The target is an NYN domain-containing protein from Methanobacterium.

Target sequence: MQECVMIFIDGANLFHGCNNYKKGYKLDLLKLRDELTAGRKLVDVHHYGAIPAKSSERFAGQKRFLDMLRYNGFKVSAIPLKTHRVTVKCEYCGMENQTTEQVEKGVDIALATDLISFAMDNQYDTAIIVSGDYDYFRAIEEVQRRGKRVEIAYFLNEGISEEFIQFADKFVSLNSIADKISKE

The site centres on a target helix bearing I109, T113, I116 and M120, a largely nonpolar strip bordered by charged residues such as K105, D108, D135, R138 and E142. The binder is a 65-residue, four-helix minibinder that initially rests on this strip mainly through its first and third helices.

Starting binder: SEEDRERLALVLYEIVVDNKEKYKENGSLEDIIADLLPFFKKKLSPEAYQKYVQLFRKVLEKAEK

Here is the predicted structure of the unmutated complex.
């Protein structure tokens, strides 16, 4: 009986992890997929990422990136960025100003929904979560309660907690495979 | 199954509750709930759905405090 694996990638979380790991480091998601699969049966690889508004300068590049993933068999959930007003305080005068920023909203919920739903449908034996975000803890508990294995892959120096690492059935340090999964 | 659907809803609700301060601070709490309610409406009985409508209303009320 061959182990069925499903990969769940928190795109924005991973992007930040790459930047914090090494300035200019570029991760090849296709190589990451293959390395994490480790010769098992890959059912699907899911990518959850934000897409900015069509008016944004970044839209075309992000769309090309997501389309490249789709072309290579990734199941892409493109979640629109939402505008959020934030108050910023001037370091010199203490004056508070409102500005706008775009934030990812609902990515962790979308990933958690799919993780649990596919476990309930017995679509995988092992889930591989590419994220250091502790927010997934309850979803992981639920799928483990259903007899599924959960592996976590992330950078050690990006704020991932030891508790989160220890909760996983297996942890893969992206630090240790960074050269193998680099775009070059 | 209906039991699985209710369990999924409960776990998603608990994730929202556990992280409500983060979602409140980044302004996403109301949007997340607004996205979840149509999903729950599709998956749950009308009675279970109304329970979660009231539960999420309470979450939003506490977040205002």
């Amino acid at each position: 009986m061959q182990e069925c694996v499903m990969i769940f990638i928190d795109g924005a979380n991973l992007f930040h992890g790459c930047n914090n790991y090494k300035k200019g480091y570029k991760l090849d998601l296709l190589k990451l997929r293959d390395e994490l699969t480790a010769g098992r049966k890959l059912v699907d690889v899911h990518h959850y990422g934000a897409i900015p508004a069509k008016s944004s300068e970044r839209f075309a590049g992000q769309k090309r990136f997501l389309d490249m993933l789709r072309y290579n068999g990734f199941k892409v959930s493109a979640i629109p960025l939402k505008t959020h007003r934030v108050t910023v305080k001037c370091e010199y005068c203490g004056m508070e100003n409102q500005t706008t920023e775009q934030v990812e909203k609902g990515v962790d919920i979308a990933l958690a929904t799919d993780l649990i739903s596919f476990a309930m449908d017995n679509q995988y034996d092992t889930a591989i979560i590419v994220s250091g975000d502790y927010d997934y803890f309850r979803a992981i508990e639920e799928v483990q309660r259903r007899g599924k294995r959960v592996e976590i892959a992330y950078f050690l120096n990006e704020g991932i907690s030891e508790e989160f690492i220890q909760f996983a059935d297996k942890f893969v340090s992206l630090n240790s495979i960074a050269d193998k999964i680099s775009k070059e | 199954s209906e039991e699985d659907r209710e369990r999924l809803a409960l776990v998603l609700y608990e994730i929202v509750v556990d992280n409500k301060e983060k979602y409140k601070e980044n302004g996403s709490l109301e949007d997340i709930i607004a996205d979840l309610l149509p999903f729950f409406k599709k998956k749950l009985s009308p009675e279970a759905y109304q329970k979660y409508v009231q539960l999420f209303r309470k979450v939003l009320e506490k977040a205002e405090k």

All structures and changes in binding described here are computed, not measured. Each round mutates the current lead, the best binder so far, and is judged against it.

## Round 1: F39I, A48K, Y52R

The predicted verdict on F39I, A48K and Y52R is improved binding. The pose shifts, and position 39 in helix 3 leaves target T113 to lie against the strand residues S77 and I79. In helix 4, two previously unengaged positions reach target acids: K48 pairs with D121, and R52 with D114 while also touching T113. Either the new packing or the complementary charges could account for the gain. This variant becomes the current lead.

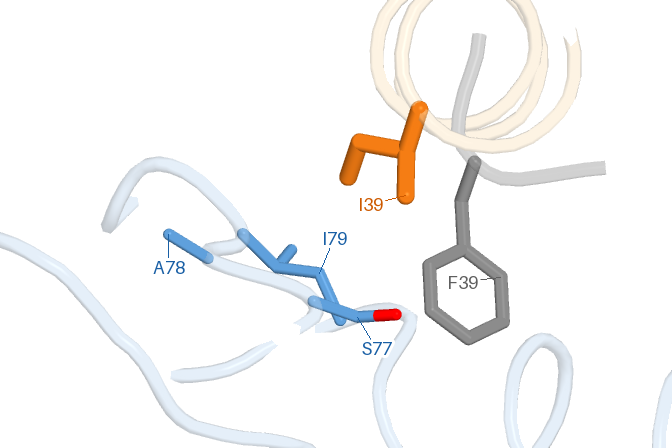
F39I beside target S77, A78 and I79, with the old binder laid onto the new pose, the old side chain gray, the new one orange and target residues blue. Each close-up shows one of several predicted models, with close polar atoms joined by dashes; some don't hold up in repeat predictions, and the text doesn't count them.

## Round 2: K48A, R52Y, K62L

The variant with K48A, R52Y and K62L, modelled on the target, seems little different as a binder. Both new salt bridges disappear, although Y52 hydrogen-bonds to target D114 and touches T113 and S117. Position 62 makes no steady contact either way. The bridges thus look dispensable, pointing to F39I as the likely source of the earlier gain. The lead stands.

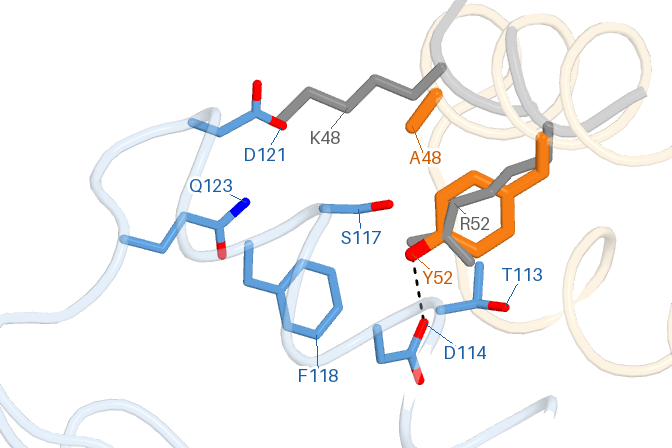
R52Y and K48A near target T113, D114, S117 and D121.

## Round 3: D4E, L36Y

The computed outcome of D4E and L36Y for target engagement is a large loss. In helix 1, D4 forms a salt bridge with target R146, which E4 hardly reaches. L36, in helix 3, sits among target I79, I109 and A110; tyrosine gains a hydrogen bond to the G106 backbone but loses I109. The ring may fit this nonpolar patch poorly, though either mutation could be responsible. Neither is kept.

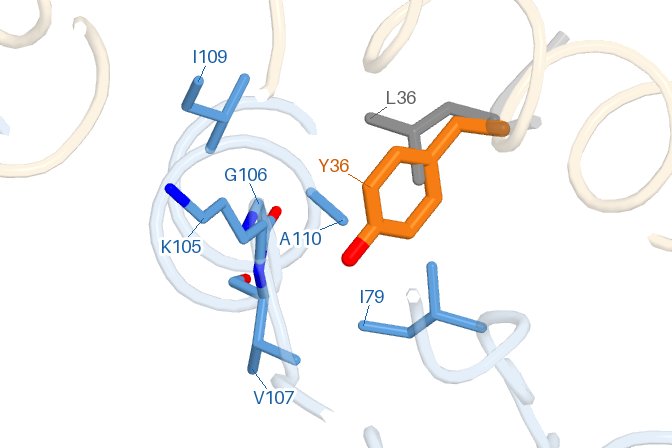
L36Y among target I79, G106, I109 and A110.

## Round 4: L36I, K43E

For L36I with K43E, predicted binding is down. Isoleucine retains target I109 and A110 but trades I79 for G106. In helix 3, K43 hydrogen-bonds to target H46 and S77 and pairs with D114; glutamate loses all three and only grazes K75 and V76. Placing an acid near D114 plausibly hurts, as may the altered branching at 36. Both are dropped.

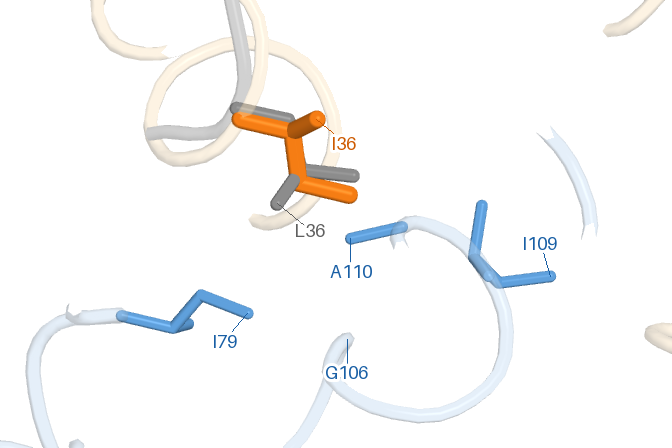
L36I with target I79, G106, I109 and A110.

## Round 5: V11N, I39Y

The V11N, I39Y form is expected to grip the target far less tightly. V11, in helix 1, nestles against target I116, R138 and E142, whereas polar asparagine only brushes E142. Y39 gives up target I79 but reaches P80 and hydrogen-bonds to the A78 backbone. That bond apparently cannot offset the lost nonpolar packing, and the lead is retained.

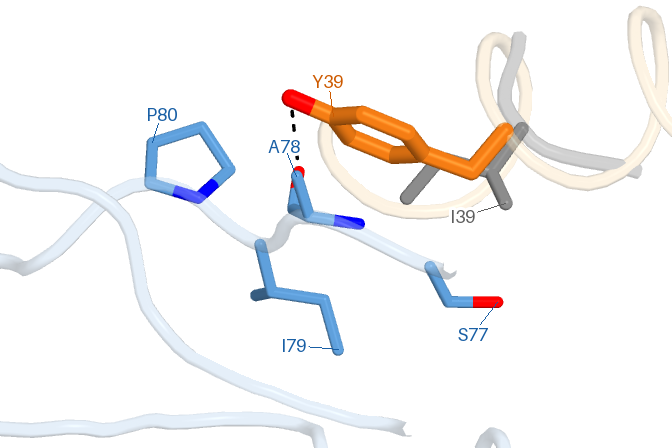
I39Y along target S77, A78, I79 and P80.

## Round 6: V11W, D35W

The modelled verdict on V11W and D35W is sharply reduced binding. No reliable pose emerges, so the new contacts cannot be read. Tryptophan may be too large for the valine's niche by target I116, and at position 35 in helix 3 it removes the acid that pairs with target K82. Both are discarded.

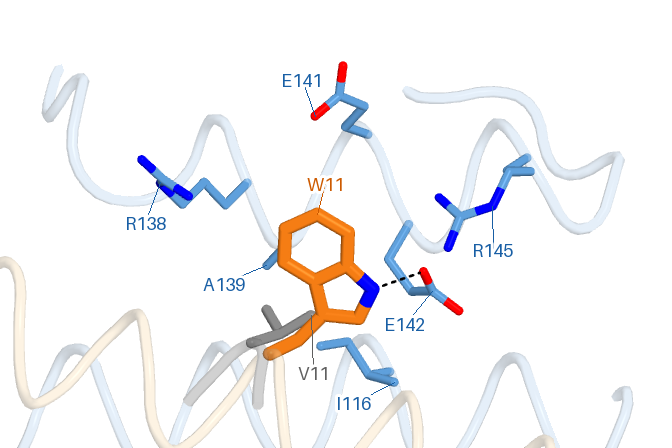
V11W with target I116, R138, A139 and E142.

## Round 7: N19R, L29M

The variant carrying N19R and L29M appears, in the model, to be a weaker binder. N19, in the loop after helix 1, hydrogen-bonds to target D135; arginine instead forms salt bridges with D108, D133 and D135. However, binder K22 loses its bonds to target K105 and D108, and binder D18 its bridge to R138. M29 loses a marginal contact with target I109. Arginine may displace existing interactions as much as add new ones. The lead is unchanged.

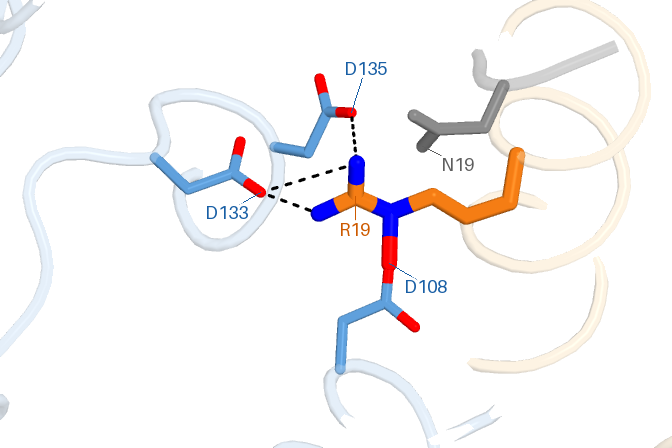
N19R near target D108, D133 and D135.

## Round 8: L12Q, F56L

For engagement of the target, L12Q and F56L bring a large predicted loss. L12, in helix 1, covers target A112 and T113; glutamine hydrogen-bonds to T113 but leaves A112. F56, in helix 4, lies on target I109 and T113, where the smaller leucine makes no steady contact. Both mutations strip nonpolar cover from the central helix, a likely explanation, and neither is adopted.

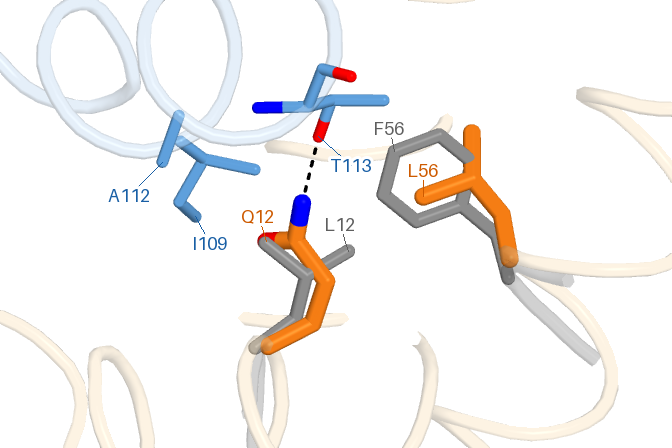
L12Q and F56L facing target I109, A112 and T113.

## Round 9: L36F, L44V

The call for L36F and L44V is that computed binding falls steeply. The complex cannot be placed with confidence. In the lead, the loop residue L44 only skims target F118, whereas L36 has several target partners. Together with round 3, this suggests that position 36 accommodates aromatic rings poorly. The lead holds.

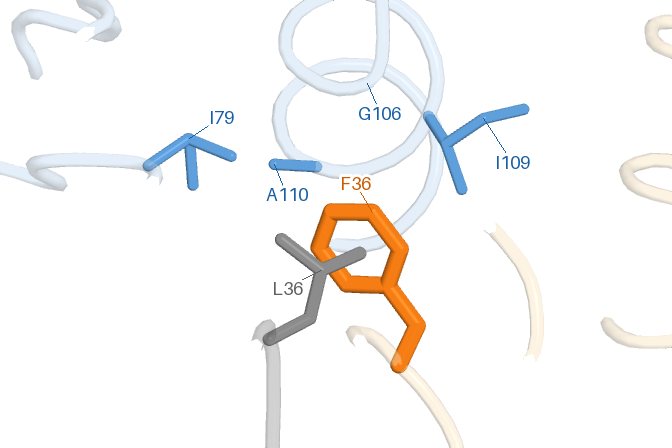
L36F with target I79, G106, I109 and A110.

## Round 10: I32L, R52Y

The I32L, R52Y form is predicted to grip the target about as tightly. The pose shifts, moving position 32 in helix 3 from target K105 to V107 and I109. Y52 makes no steady contact, so the bridge to target D114 again looks optional. The variant is not carried forward.

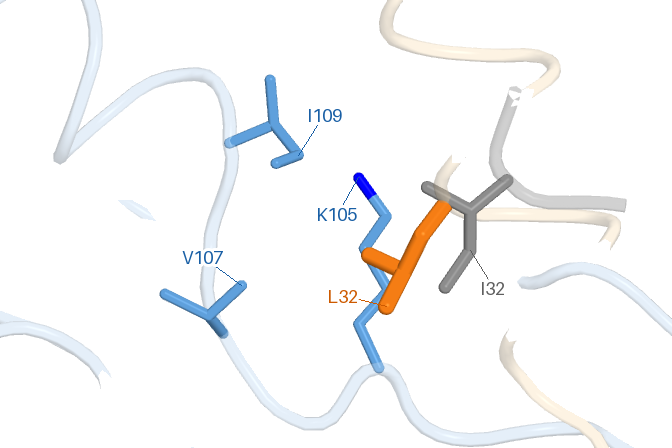
I32L near target K105, V107 and I109, with the old binder laid onto the new pose.

## Round 11: V11I, K43Q

On V11I and K43Q, the computed verdict is improved binding. Isoleucine keeps the valine's three target partners and adds A139, suggesting room for one more methyl group. Q43 exchanges the lysine's bonds to target H46, S77 and D114 for a hydrogen bond to the V76 backbone, so a positive charge seems unnecessary there. The credit cannot be divided, and both mutations enter the current lead.

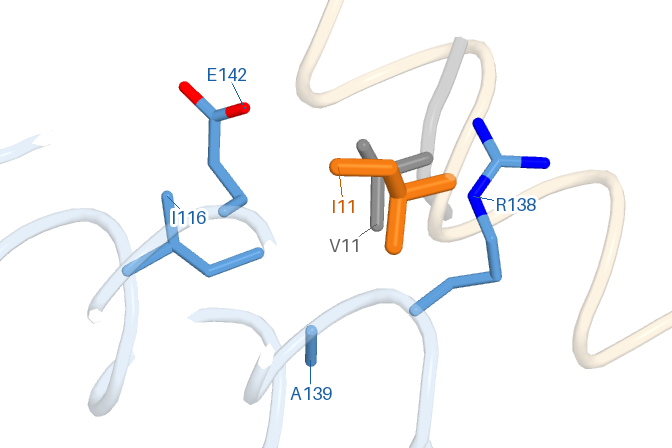
V11I among target I116, R138, A139 and E142.

## Round 12: I39F, R52Y

Modelled in complex, the variant with I39F and R52Y is seemingly a much weaker binder. The pose shifts as F39 abandons target S77 and I79 for T113, and Y52 has no steady partner. Binder I11 also loses target A139. Since R52Y is tolerated in rounds 2 and 10, phenylalanine at 39 is the probable cause. The lead is kept.

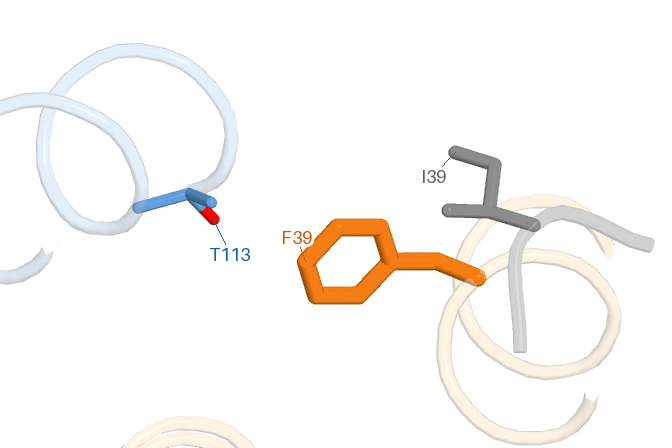
I39F beside target T113, with the old binder laid onto the new pose.

## Round 13: E14W, I39D

The expected outcome of E14W and I39D is a large loss of engagement. In helix 1, W14 still touches target R138 but cannot form the glutamate's salt bridge. D39 makes no steady contact, as might be expected of a short, charged side chain facing target I79. Either loss could contribute, and both mutations are set aside.

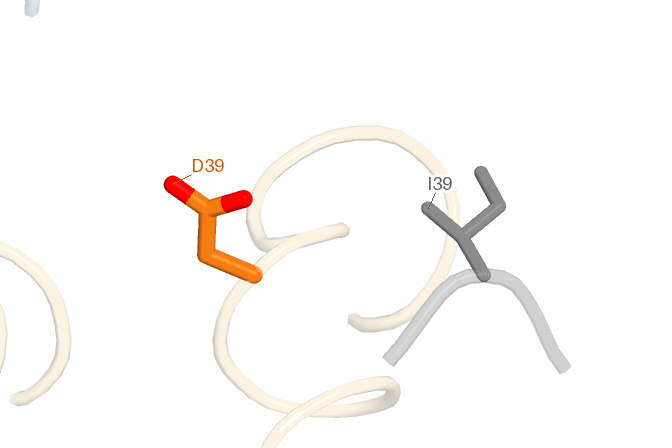
I39D, with the old binder laid onto the new pose and no target residue close enough to be drawn.

## Round 14: E14Q, I32V

With E14Q and I32V, predicted binding is up. Q14 stays against target R138 without the salt bridge, and V32 touches target K105 just as isoleucine does. These contacts do not explain the improvement. They do suggest that the lost bridge is not what makes round 13 so costly. Both mutations join the current lead.

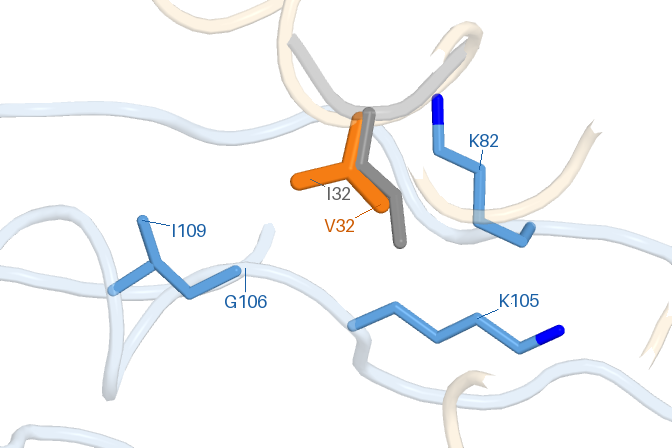
I32V near target K82, K105, G106 and I109.

## Round 15: D31E, E64Q

The D31E, E64Q form grips the target about as tightly in the model. In helix 3, D31 has a backbone-mediated hydrogen bond with target K82, while the longer E31 simply rests against that lysine. Position 64 has no steady target contact before or after. The lead remains.

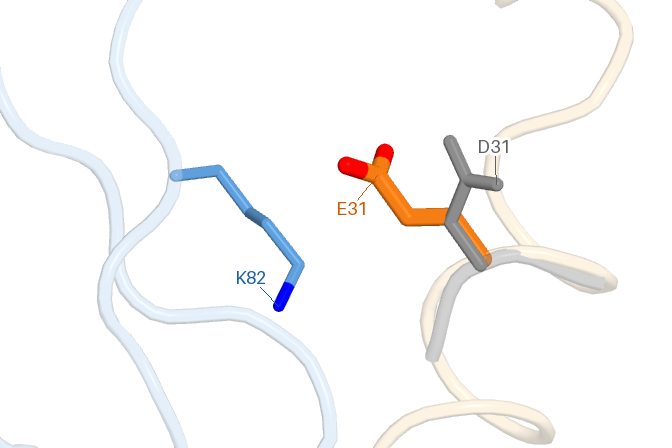
D31E beside target K82.

## Round 16: D35Q, Q43F

The verdict on D35Q and Q43F is greatly reduced predicted binding. The pose shifts, and Q35 loses the aspartate's contact with target P80 and its bridge to K82, only grazing the region from K105 to A110. Phenylalanine cannot replace the glutamine's hydrogen bond to target V76 and finds no partner. Two anchors on the target strand thus vanish together, probably explaining the drop. Neither mutation is retained.

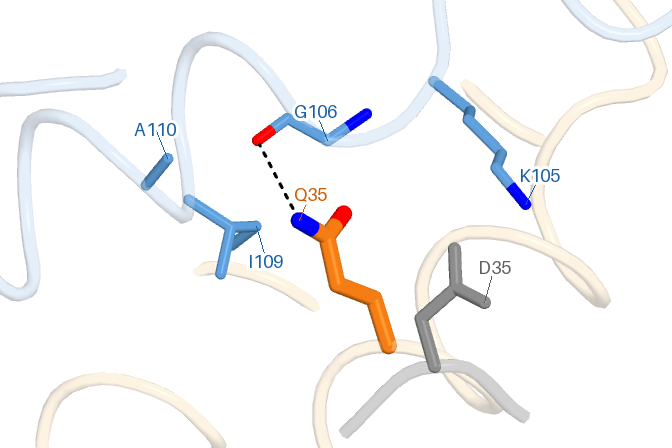
D35Q near target K105, G106, I109 and A110, with the old binder laid onto the new pose.

## Round 17: S28D, D31E, P38A

The modelled variant with S28D, D31E and P38A seems much the same as a binder. In helix 3, D28 turns a hydrogen bond with target K105 into a salt bridge, E31 pairs with target K82, and position 38 stays out of contact. Meanwhile, binder K22 loses its bridge to target D108. That loss, or competition from water, may cancel the new pairs. The lead stays.

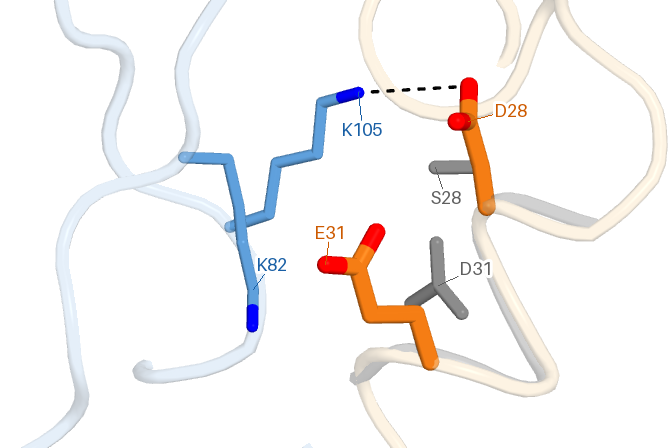
D31E and S28D with target K82 and K105.

## Round 18: I15M, V16A

The computed outcome of I15M and V16A is essentially no change in engagement. In helix 1, methionine keeps target D108 and extends to A112 and Y136, while alanine loses the valine's faint contact with target I109. The added reach brings no net benefit, perhaps because methionine's flexibility carries a cost. The lead is not replaced.

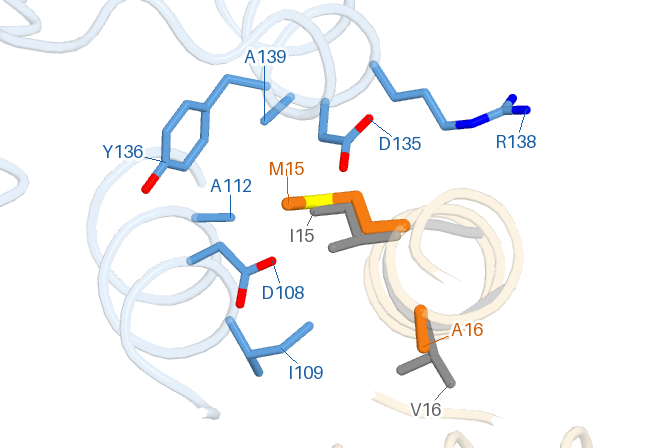
I15M and V16A near target D108, I109, A112 and Y136.

## The final design

The best design overall is that of round 14, which combines V11I, E14Q, I32V, F39I, K43Q, A48K and Y52R. Its interface is confidently modelled, and it is predicted to bind far better than the start.

Final binder: SEEDRERLALILYQIVVDNKEKYKENGSLEDVIADLLPIFKKQLSPEKYQKRVQLFRKVLEKAEK

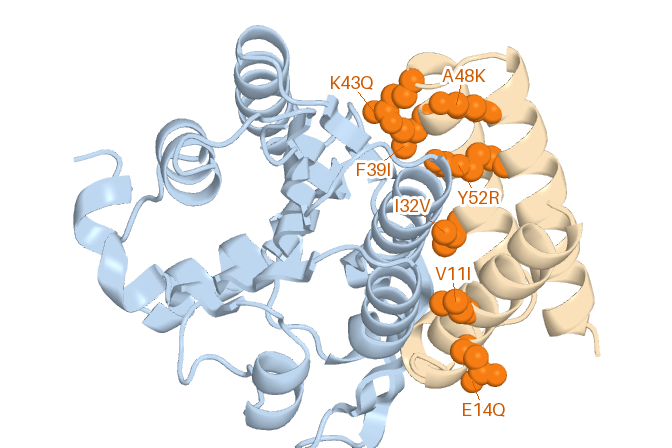
The whole final complex, with the target pale blue, the binder pale orange and side chains that differ from the start shown as orange spheres.

Because mutations come in groups, most preferences are inferences. The predictions favor a closely fitted nonpolar core, with the clearest case being isoleucine at binder position 39, against target S77 and I79, over an aromatic or acidic residue. They also favor leucine at 36, between target I79, I109 and A110, and a small branched side chain, preferably isoleucine, at 11 by target I116 and A139. Binder L12 and F56 are best kept as cover around target T113.

At the margins, the models favor aspartate at binder position 35 for target K82, glutamine at 43 for the target V76 backbone, and asparagine at 19 for target D135. Q14 and V32 are favored as a pair, for reasons that remain unclear. Extra salt bridges show no clear benefit in themselves. The changes to avoid, on these predictions, are aromatic rings at 11, 36 or 39, an acid or a ring at 43, and polar substitutions that sacrifice packing in the core.